# Walking through a designed binder for a bacterial pyrophosphokinase

The target surface covered here is built mostly from loops, with parts of nearby strands and helices. One region is aromatic, with a tryptophan at its center. Another gathers several acidic side chains, and arginines lie in and around both. A binder therefore meets greasy rings, negative charge and positive charge within a single footprint.

The target is 2-amino-4-hydroxy-6-hydroxymethyldihydropteridine pyrophosphokinase from Hyphomicrobiales, an enzyme of folate biosynthesis. The binder is a minibinder, a small protein made of short helices. Nothing here was tested at the bench: the structures are models, and every effect on binding is a model's prediction.

Target sequence: MTKDATSGARPAPTEIGLGFGSNVGDKKANLFRAMERVFAGPEIEFVEASSVWRTAPWGYLDQDWFANACAIGRTTLSPEEALAFTQSVEEELGREETFRWGPRVIDVDILYLGDARIASERLVIPHREMFNRAFVLTPLAEIRPDLTLDGRSIRQAAARTGEQGFSRLAPPWRPGPDN

Starting binder sequence: GVTSADRDRIKEKFSPEILWRFGLIFARSEDLEEAKRKIEALLPGVATDEDVELLARFRDAAPRDQNVRWLFRPPQ

Structure prediction before any mutation:
């Protein structure tokens, strides 16, 4: 057996950071269903998930808060393949409303893929806005505080954006024992 | 679709809090005319019809463009 048959059959898996968000229906259940689908197959191997956070800025009076979590996986997918995959999960879970701009059940965002820097029309990773959004930084810092992306510390970015008014809604998702 | 220049213009004109509120209005509006009326009620005389039409195009792009979808997320 040659080295190509054992080491060159596919690239080594790379760490992928994902953001999950829902603001309609049973938001926690939506996040858990999304994680279950993302990590059920061979596309992305589960590593770790954050707590589910309730995220809404102070001063908002209605019921339009988000449930947010981050999860870490390992994958051999390219950035474009990962995007197509996460979009397929979003489509499978669908929308709650039938009209043009109805609420989405779930968003699954790619935050980073190893050290890759991608800037295309549909995908920018590391995510363009992640260093300015506590709803990603808080859960990501929970599970990857020592991560640096583009020379920027996740721990320090989370500290700068703060987490005023955020609260833990649920413990981290874990894969089921369904083997 | 929408461009980076369009995104920059919108972000300069409207705060993240206001954009999030616009997103809530779109999520509860069945058509553009309803969205325009609700946005005018929120910010009288501030958002032009052209602004609302551009924001609607951003809402249309958001399902397939993760660079765009956070435009309408909570400001923190």
């Amino acid at each position: 057996m040659t080295k190509d048959a054992t080491s060159g059959a596919r690239p080594a898996p790379t760490e992928i950071g994902l953001g999950f968000g829902s603001n309609v229906g049973d938001k926690k259940a939506n996040l858990f269903r999304a994680m279950e689908r993302v990590f059920a197959g061979p596309e992305i191997e589960f590593v770790e998930a954050s707590s589910v956070w309730r995220t809404a800025p102070w001063g908002y009076l209605d019921q339009d808060w988000f449930a947010n979590a981050c999860a870490i996986g390992r994958t051999t997918l390219s950035p474009e393949e990962a995007l197509a995959f996460t979009q397929s999960v979003e489509e499978e879970l669908g929308r709650e409303e039938t009209f043009r701009w109805g609420p989405r059940v779930i968003d699954v965002d790619i935050l980073y893929l190893g050290d890759a820097r991608i800037a295309s029309e549909r995908l920018v990773i590391p995510h363009r806005e992640m260093f300015n959004r506590a709803f990603v930084l808080t859960p990501l810092a929970e599970i990857r505080p020592d991560l640096t992306l583009d020379g920027r510390s996740i721990r320090q970015a989370a500290a700068r954006t703060g987490e005023q008014g955020f609260s833990r809604l649920a413990p981290p998702w874990r894969p089921g024992p369904d083997n | 679709g929408v461009t980076s220049a369009d995104r920059d213009r919108i972000k300069e004109k409207f705060s993240p809090e206001i954009l999030w509120r616009f997103g809530l209005i779109f999520a509860r509006s069945e058509d553009l005319e309803e969205a325009k009326r609700k946005i005018e009620a929120l910010l009288p005389g501030v958002a032009t019809d052209e602004d609302v039409e551009l924001l609607a195009r951003f809402r249309d792009a958001a399902p397939r463009d993760q660079n765009v979808r956070w435009l309408f997320r909570p400001p923190q």

In the starting model, the binder's Phe26, Leu32, Ala56 and Arg59 surround the target's Trp101. The binder's Arg69 and Arg73 face the target's acidic Asp107 and Asp109, and its Trp70 lies among residues that include the target's His127, Met130 and Phe135. Each variant below carries one or more mutations and is compared with the parent, meaning the best design so far.

1. The first variant carries D31E, in the loop after helix 2. It outperforms the starting design in silico, so Glu31 is carried forward. The mutation keeps the negative charge and lengthens the side chain slightly. Asp31 only grazes the target's Trp101, and Glu31 does the same, so the local contacts do not explain the gain.

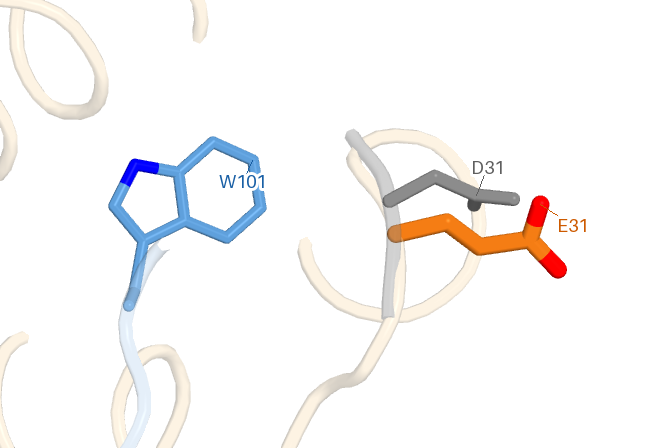
D31E beside the target's Trp101, with the old side chain in gray, the new one in orange and the target residue in blue. These views use one predicted model apiece and draw its polar contacts as dashes; the text goes by what most predictions agree on, which may be fewer bonds.

2. The next variant combines L24N in helix 2 with A62G in helix 4. The modelled interface deteriorates, and the parent stays as it was. Leu24 packs against the target's Asp64, whereas Asn24 hydrogen-bonds to the target's Gln63. At position 62, both alanine and glycine merely skim the target's Arg104. Perhaps the new polar contact does not repay the lost bulk of leucine, but the two mutations were not separated.

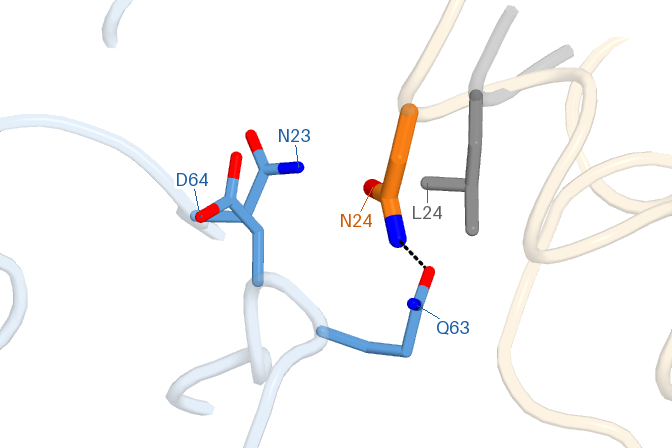
L24N with the target's Asn23, Gln63 and Asp64.

3. R28H in helix 2 is paired with P63S in helix 4. This variant comes out behind in the prediction and is not kept. Arg28 forms a salt bridge with the target's Asp64, while His28 has only slight contact with it. Residue 63 stays at the edge of the interface either way, near the target's Arg104. The likelier cost is the lost charge pair at position 28, though P63S may contribute.

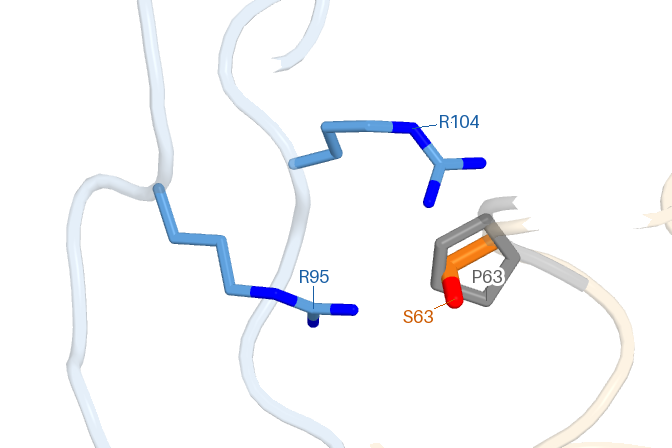
P63S with the target's Arg95 and Arg104.

4. Three mutations come together here: F26I in helix 2, D65E in the loop before helix 5, and Q76N at the C-terminal end. The variant is computed to be far less favorable than the parent, which is retained. In the parent, Phe26 packs on the target's Trp101, Asp65 lies against the target's Arg122, and Gln76 makes light contact around the target's Asn132 and Ala134. The model does not settle on a trustworthy placement for the variant, so its new contacts cannot be read and no single mutation can be blamed.

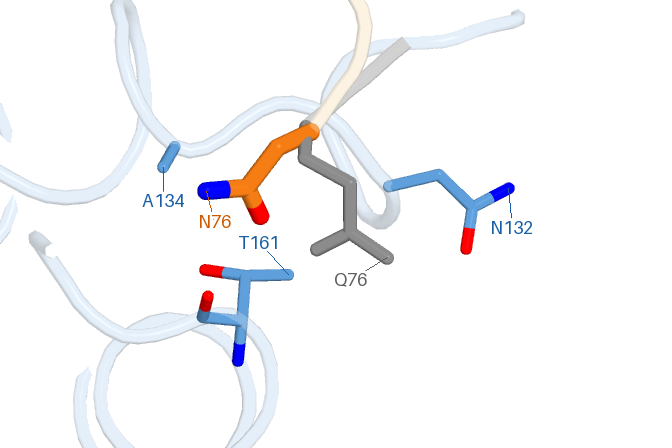
Q76N with the target's Asn132, Ala134 and Thr161.

5. E17R in helix 2, E30R in the loop after it, and D65N before helix 5 are tried as a set. Predicted binding is essentially unchanged, and the parent keeps its place. Glu17 touches the target's Tyr60 only lightly, and Arg17 finds no lasting contact. Residue 30 packs on the target's Phe99 as either glutamate or arginine. Asn65 still packs on the target's Arg122, and its side chain adds a hydrogen bond to the backbone of the target's Glu121. Small gains and losses may cancel, but the set cannot show which.

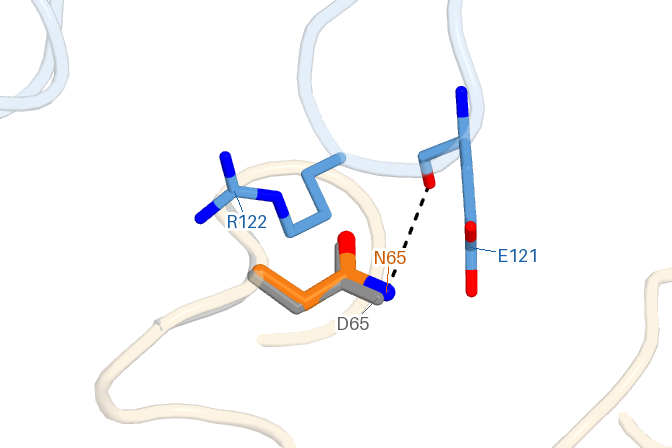
D65N with the target's Glu121 and Arg122.

6. R73N, in the C-terminal loop, is tried alone. It is predicted to weaken binding, so Arg73 remains. The arginine forms salt bridges with the target's Asp107 and Asp109 and packs on the target's Phe135. Asparagine keeps only the packing. Because nothing else changes, this is a clean comparison: the loss plausibly reflects the missing positive charge beside two acids.

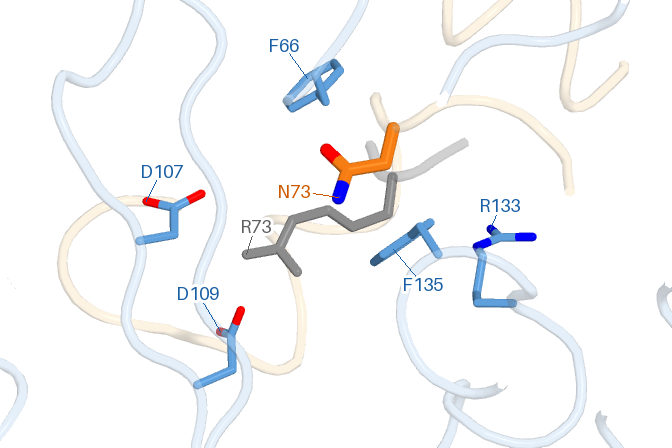
R73N with the target's Phe66, Asp107, Asp109, Arg133 and Phe135.

7. F26Y in helix 2, A56L in helix 4 and R69F in helix 5 form the next set. The variant underperforms badly in silico and is set aside. In the parent, Phe26 and Ala56 pack on the target's Trp101, while Arg69 forms salt bridges with the target's Glu90, Asp107 and Asp109. The variant has no reliably modelled pose, so its replacement contacts are unknown. Losing the charge at position 69 could well hurt, but the other two mutations may matter as much.

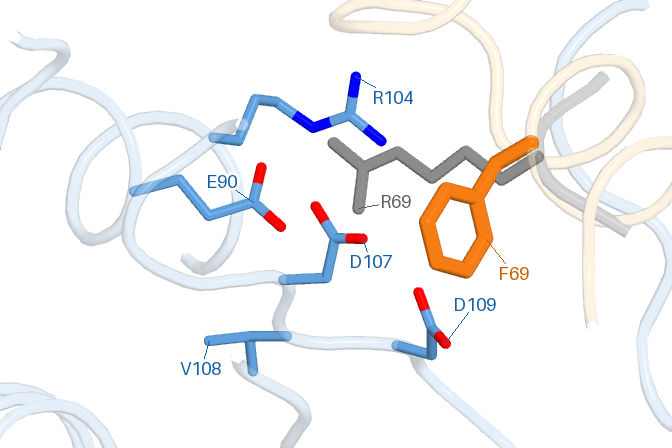
R69F, laid onto the parent's pose, with the target's Glu90, Arg104, Asp107, Val108 and Asp109.

8. This variant joins R59M and R64H in helix 4 with D65S in the loop that follows. The modelled interface improves, and all three mutations are carried forward. Arg59 packs on the target's Trp101 but sits near the like-charged Arg104; Met59 keeps the packing without the charge. Residue 64 retains its backbone hydrogen bond to the target's Gln87, although His64 gives up arginine's salt bridge with the target's Glu91. Ser65 still packs on the target's Arg122, and its side chain hydrogen-bonds to the backbone of the target's Glu121. Relief of repulsion at position 59 is one possible reason, but the credit belongs to the set.

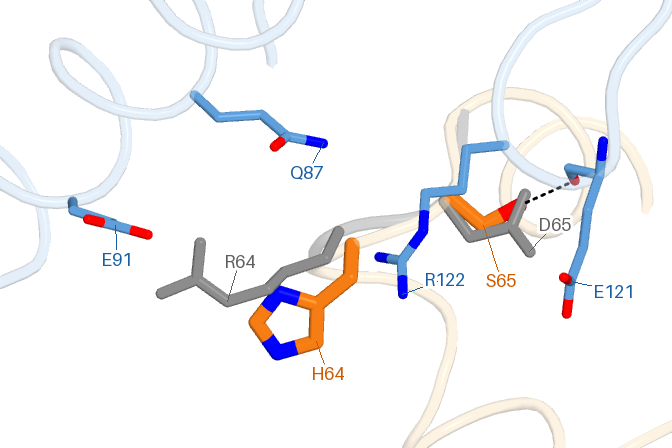
R64H and D65S with the target's Gln87, Glu91, Glu121 and Arg122.

9. F26Y returns, now with A56W in helix 4. Predicted binding weakens sharply, and the parent is unchanged. Phe26 and Ala56 both pack on the target's Trp101, and Ala56 also makes a backbone hydrogen bond to it. Tyr26 hardly reaches that tryptophan, and Trp56 holds no steady contact with the target. The binder's Met59 loses its packing there too. Trp56 may simply be too large for a site that holds alanine, though F26Y could share the blame.

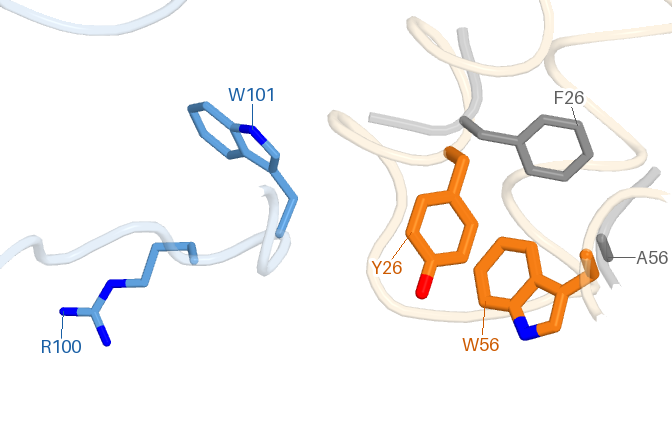
F26Y and A56W with the target's Arg100 and Trp101.

10. R28H in helix 2 is tested again, this time with R69G in helix 5. The variant is computed to be unfavorable, so both arginines stay. His28 trades the salt bridge with the target's Asp64 for faint contact with the target's Phe99. Gly69 has no side chain to replace arginine's salt bridges with the target's Glu90, Asp107 and Asp109. Lost charge pairing fits the result, but the two sites cannot be weighed separately.

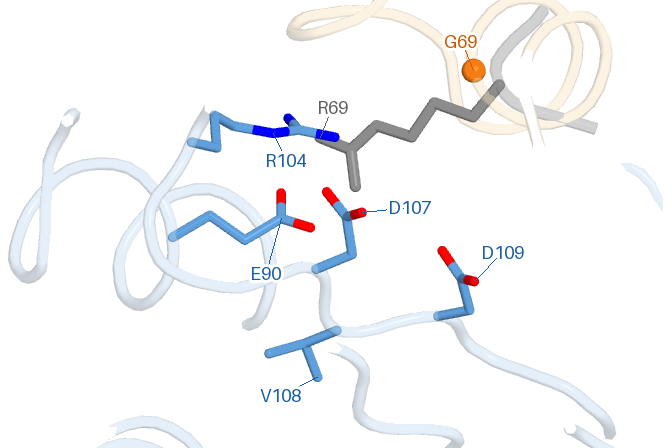
R69G with the target's Glu90, Arg104, Asp107, Val108 and Asp109.

11. The set here is E17K in helix 2, A56D in helix 4 and R73S in the C-terminal loop. It comes out behind in the prediction, and none of it is kept. Lys17 only brushes the target's Tyr60, to which Glu17 hydrogen-bonds. Asp56 gains a salt bridge with the target's Arg100 but gives up alanine's contacts with the target's Trp101. Ser73 hydrogen-bonds to the target's Arg133 and still packs on the target's Phe135, yet loses the salt bridges with the target's Asp107 and Asp109. That last loss is a plausible contributor, since R73N alone was also unfavorable.

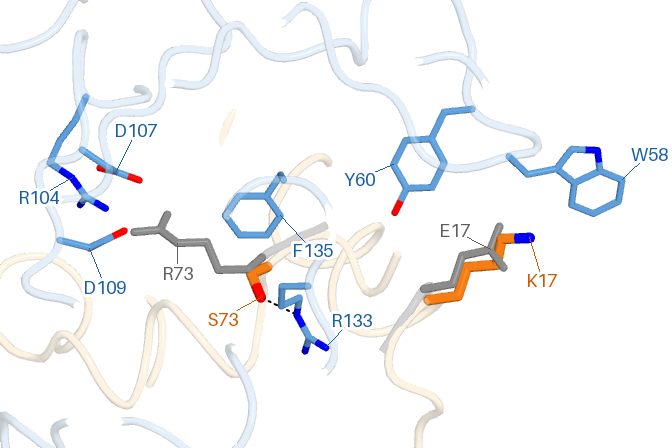
E17K and R73S with the target's Trp58, Tyr60, Arg104, Asp107, Asp109, Arg133 and Phe135.

12. K11A in helix 1 is combined with A27S in helix 2. The variant outperforms its parent in silico, and both mutations are carried forward. In the parent, Lys11 sits near the target's like-charged Arg128; Ala11 makes no steady contact. Residue 27 packs on the target's Pro103 as either alanine or serine. Removing the repulsion at position 11 may help, although the effect of A27S is not isolated.

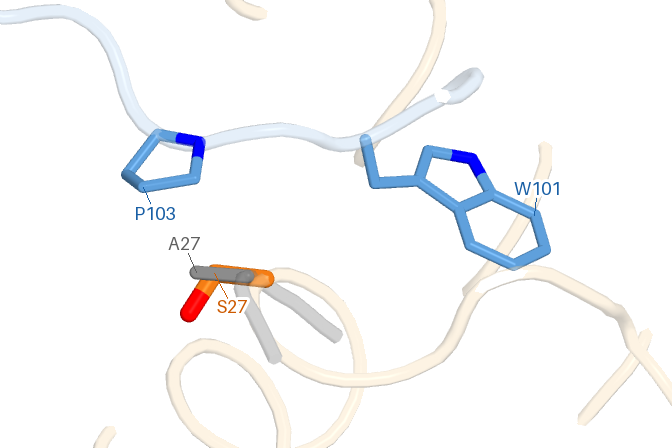
A27S with the target's Trp101 and Pro103.

13. M59I in helix 4 joins R73Q and P74S in the C-terminal loop. The modelled interface deteriorates severely, and the parent stands. Ile59 still packs on the target's Trp101. Gln73 hydrogen-bonds to the target's Asp109 and packs on the target's Phe135, but forms no salt bridge. Ser74 keeps its backbone hydrogen bond to the target's Arg133 while losing proline's packing on the target's Phe66. Neutral glutamine may be a poor substitute for arginine beside the acids, but the size of the drop belongs to all three mutations.

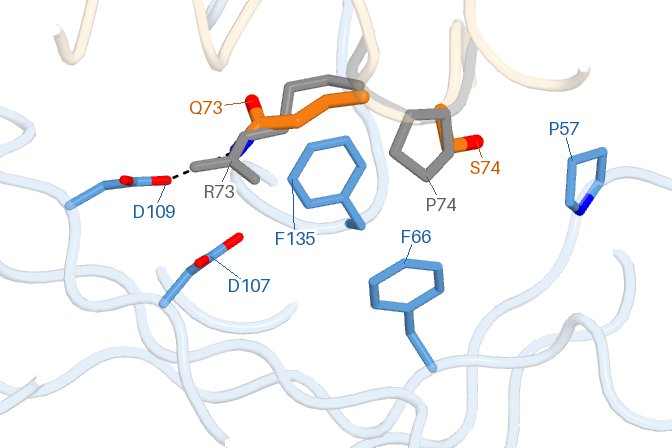
R73Q and P74S with the target's Pro57, Phe66, Asp107, Asp109 and Phe135.

14. Three larger side chains arrive together: P63M in helix 4, S65Y in the next loop and P74F near the C-terminus. The variant is predicted to bind far more weakly than the parent and is dropped. Met63 packs on the target's Arg95 and Trp101, but its backbone hydrogen bond moves from the target's Gln87 to Arg104. Tyr65 packs on the target's Arg122 without serine's hydrogen bond to the backbone of Glu121. Phe74 contacts the target's Pro57 instead of Phe66 and Phe135. The added bulk may disturb the fit, but which site matters most is unclear.

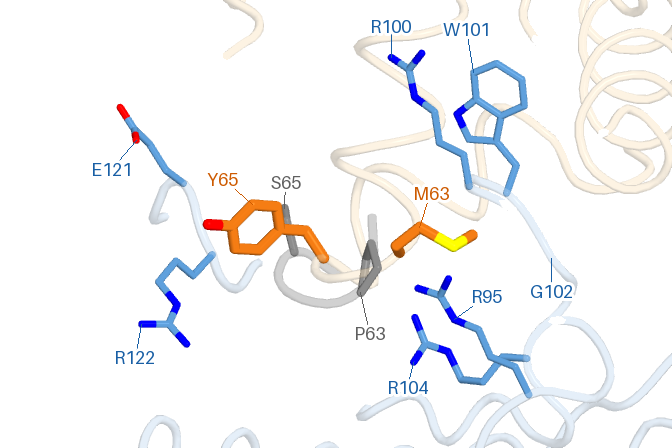
P63M and S65Y with the target's Arg95, Arg100, Trp101, Gly102, Arg104, Glu121 and Arg122.

15. E30D, in the loop after helix 2, is paired with Q66P in helix 5. This variant is far behind in the prediction, so Glu30 and Gln66 remain. Residue 30 packs on the target's Phe99 before and after. Gln66 uses its side chain to hydrogen-bond to the backbone of the target's Ile110, and its own backbone pairs with that of the target's Arg122. Pro66 loses both bonds and packs on the target's Leu83 and Leu123. The loss of polar contacts at position 66 is the more likely cause, since proline has no amide side chain.

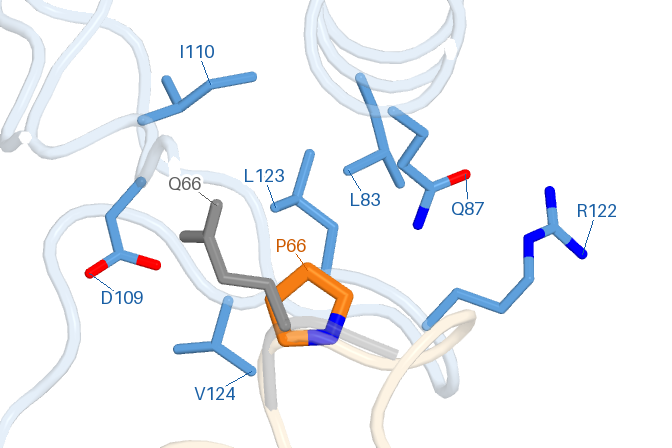
Q66P with the target's Leu83, Gln87, Asp109, Ile110, Arg122, Leu123 and Val124.

16. The last variant carries F26M in helix 2, E30A in the loop after it and S65W before helix 5. It is computed to be much less favorable, and the parent remains. Met26 still packs on the target's Trp101, and Ala30 still packs on the target's Phe99. Trp65 packs on the target's Glu121 and Arg122 but lacks serine's hydrogen bond to the backbone of Glu121. Tryptophan's size may be awkward at position 65, yet the mutations were not tested apart.

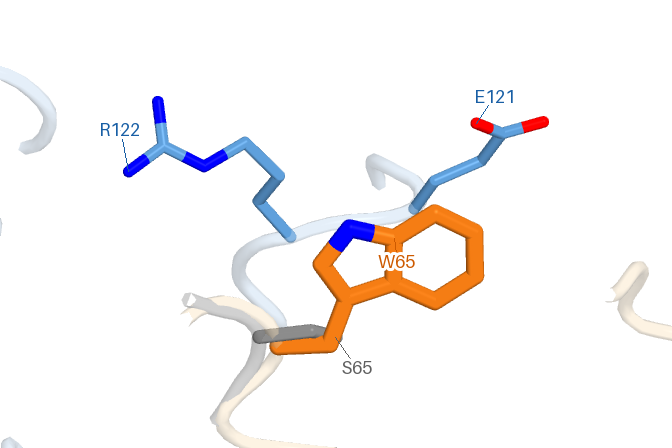
S65W with the target's Glu121 and Arg122.

The best design overall is therefore the parent left standing after the last variant. It differs from the start by K11A, A27S, D31E, R59M, R64H and D65S, and it is predicted to be far better than the starting design, with a confidently modelled interface.

Final binder sequence: GVTSADRDRIAEKFSPEILWRFGLIFSRSEELEEAKRKIEALLPGVATDEDVELLARFMDAAPHSQNVRWLFRPPQ

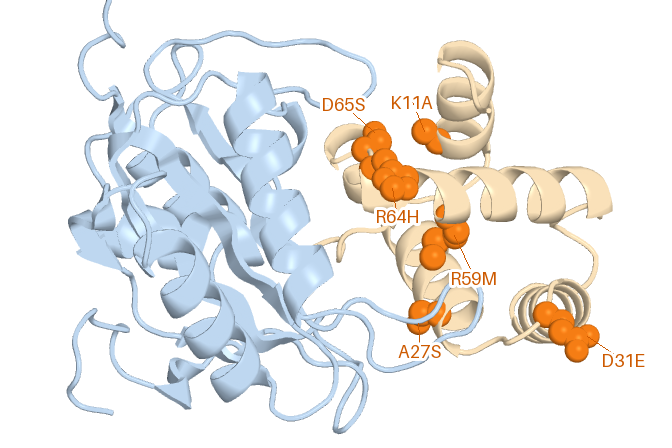
The whole final complex, with the target in pale blue, the binder in pale orange and the side chains that differ from the start shown as orange spheres.

What does this target want from a binder? The predictions most clearly favor positive charge facing the target's Asp107 and Asp109. Arg73 has the firmest support, because its loss was tested alone; Arg69 plays a similar role, but was changed only alongside other residues. Arg28, opposite the target's Asp64, also appears worth keeping, with the same caution.

Around the target's Trp101, the predictions favor phenylalanine at position 26, a small alanine at 56 and an uncharged, flexible methionine at 59. Every variant that changed residue 26 or 56 fared worse, though always in company. At position 65, a small polar serine that reaches the backbone of the target's Glu121 looks preferable to a large aromatic, and Gln66 appears valuable for its polar contacts. The binder's Trp70 and Asp60 also make extensive or charged contacts in the final model, but neither was varied, so their importance is untested.

The predictions advise against neutral replacements for Arg73, bulky residues at position 56, and proline at 66. They also hint that positive charge near the target's Arg104 or Arg128 is best avoided unless, as with Arg69 and Arg73, nearby acids can pair with it.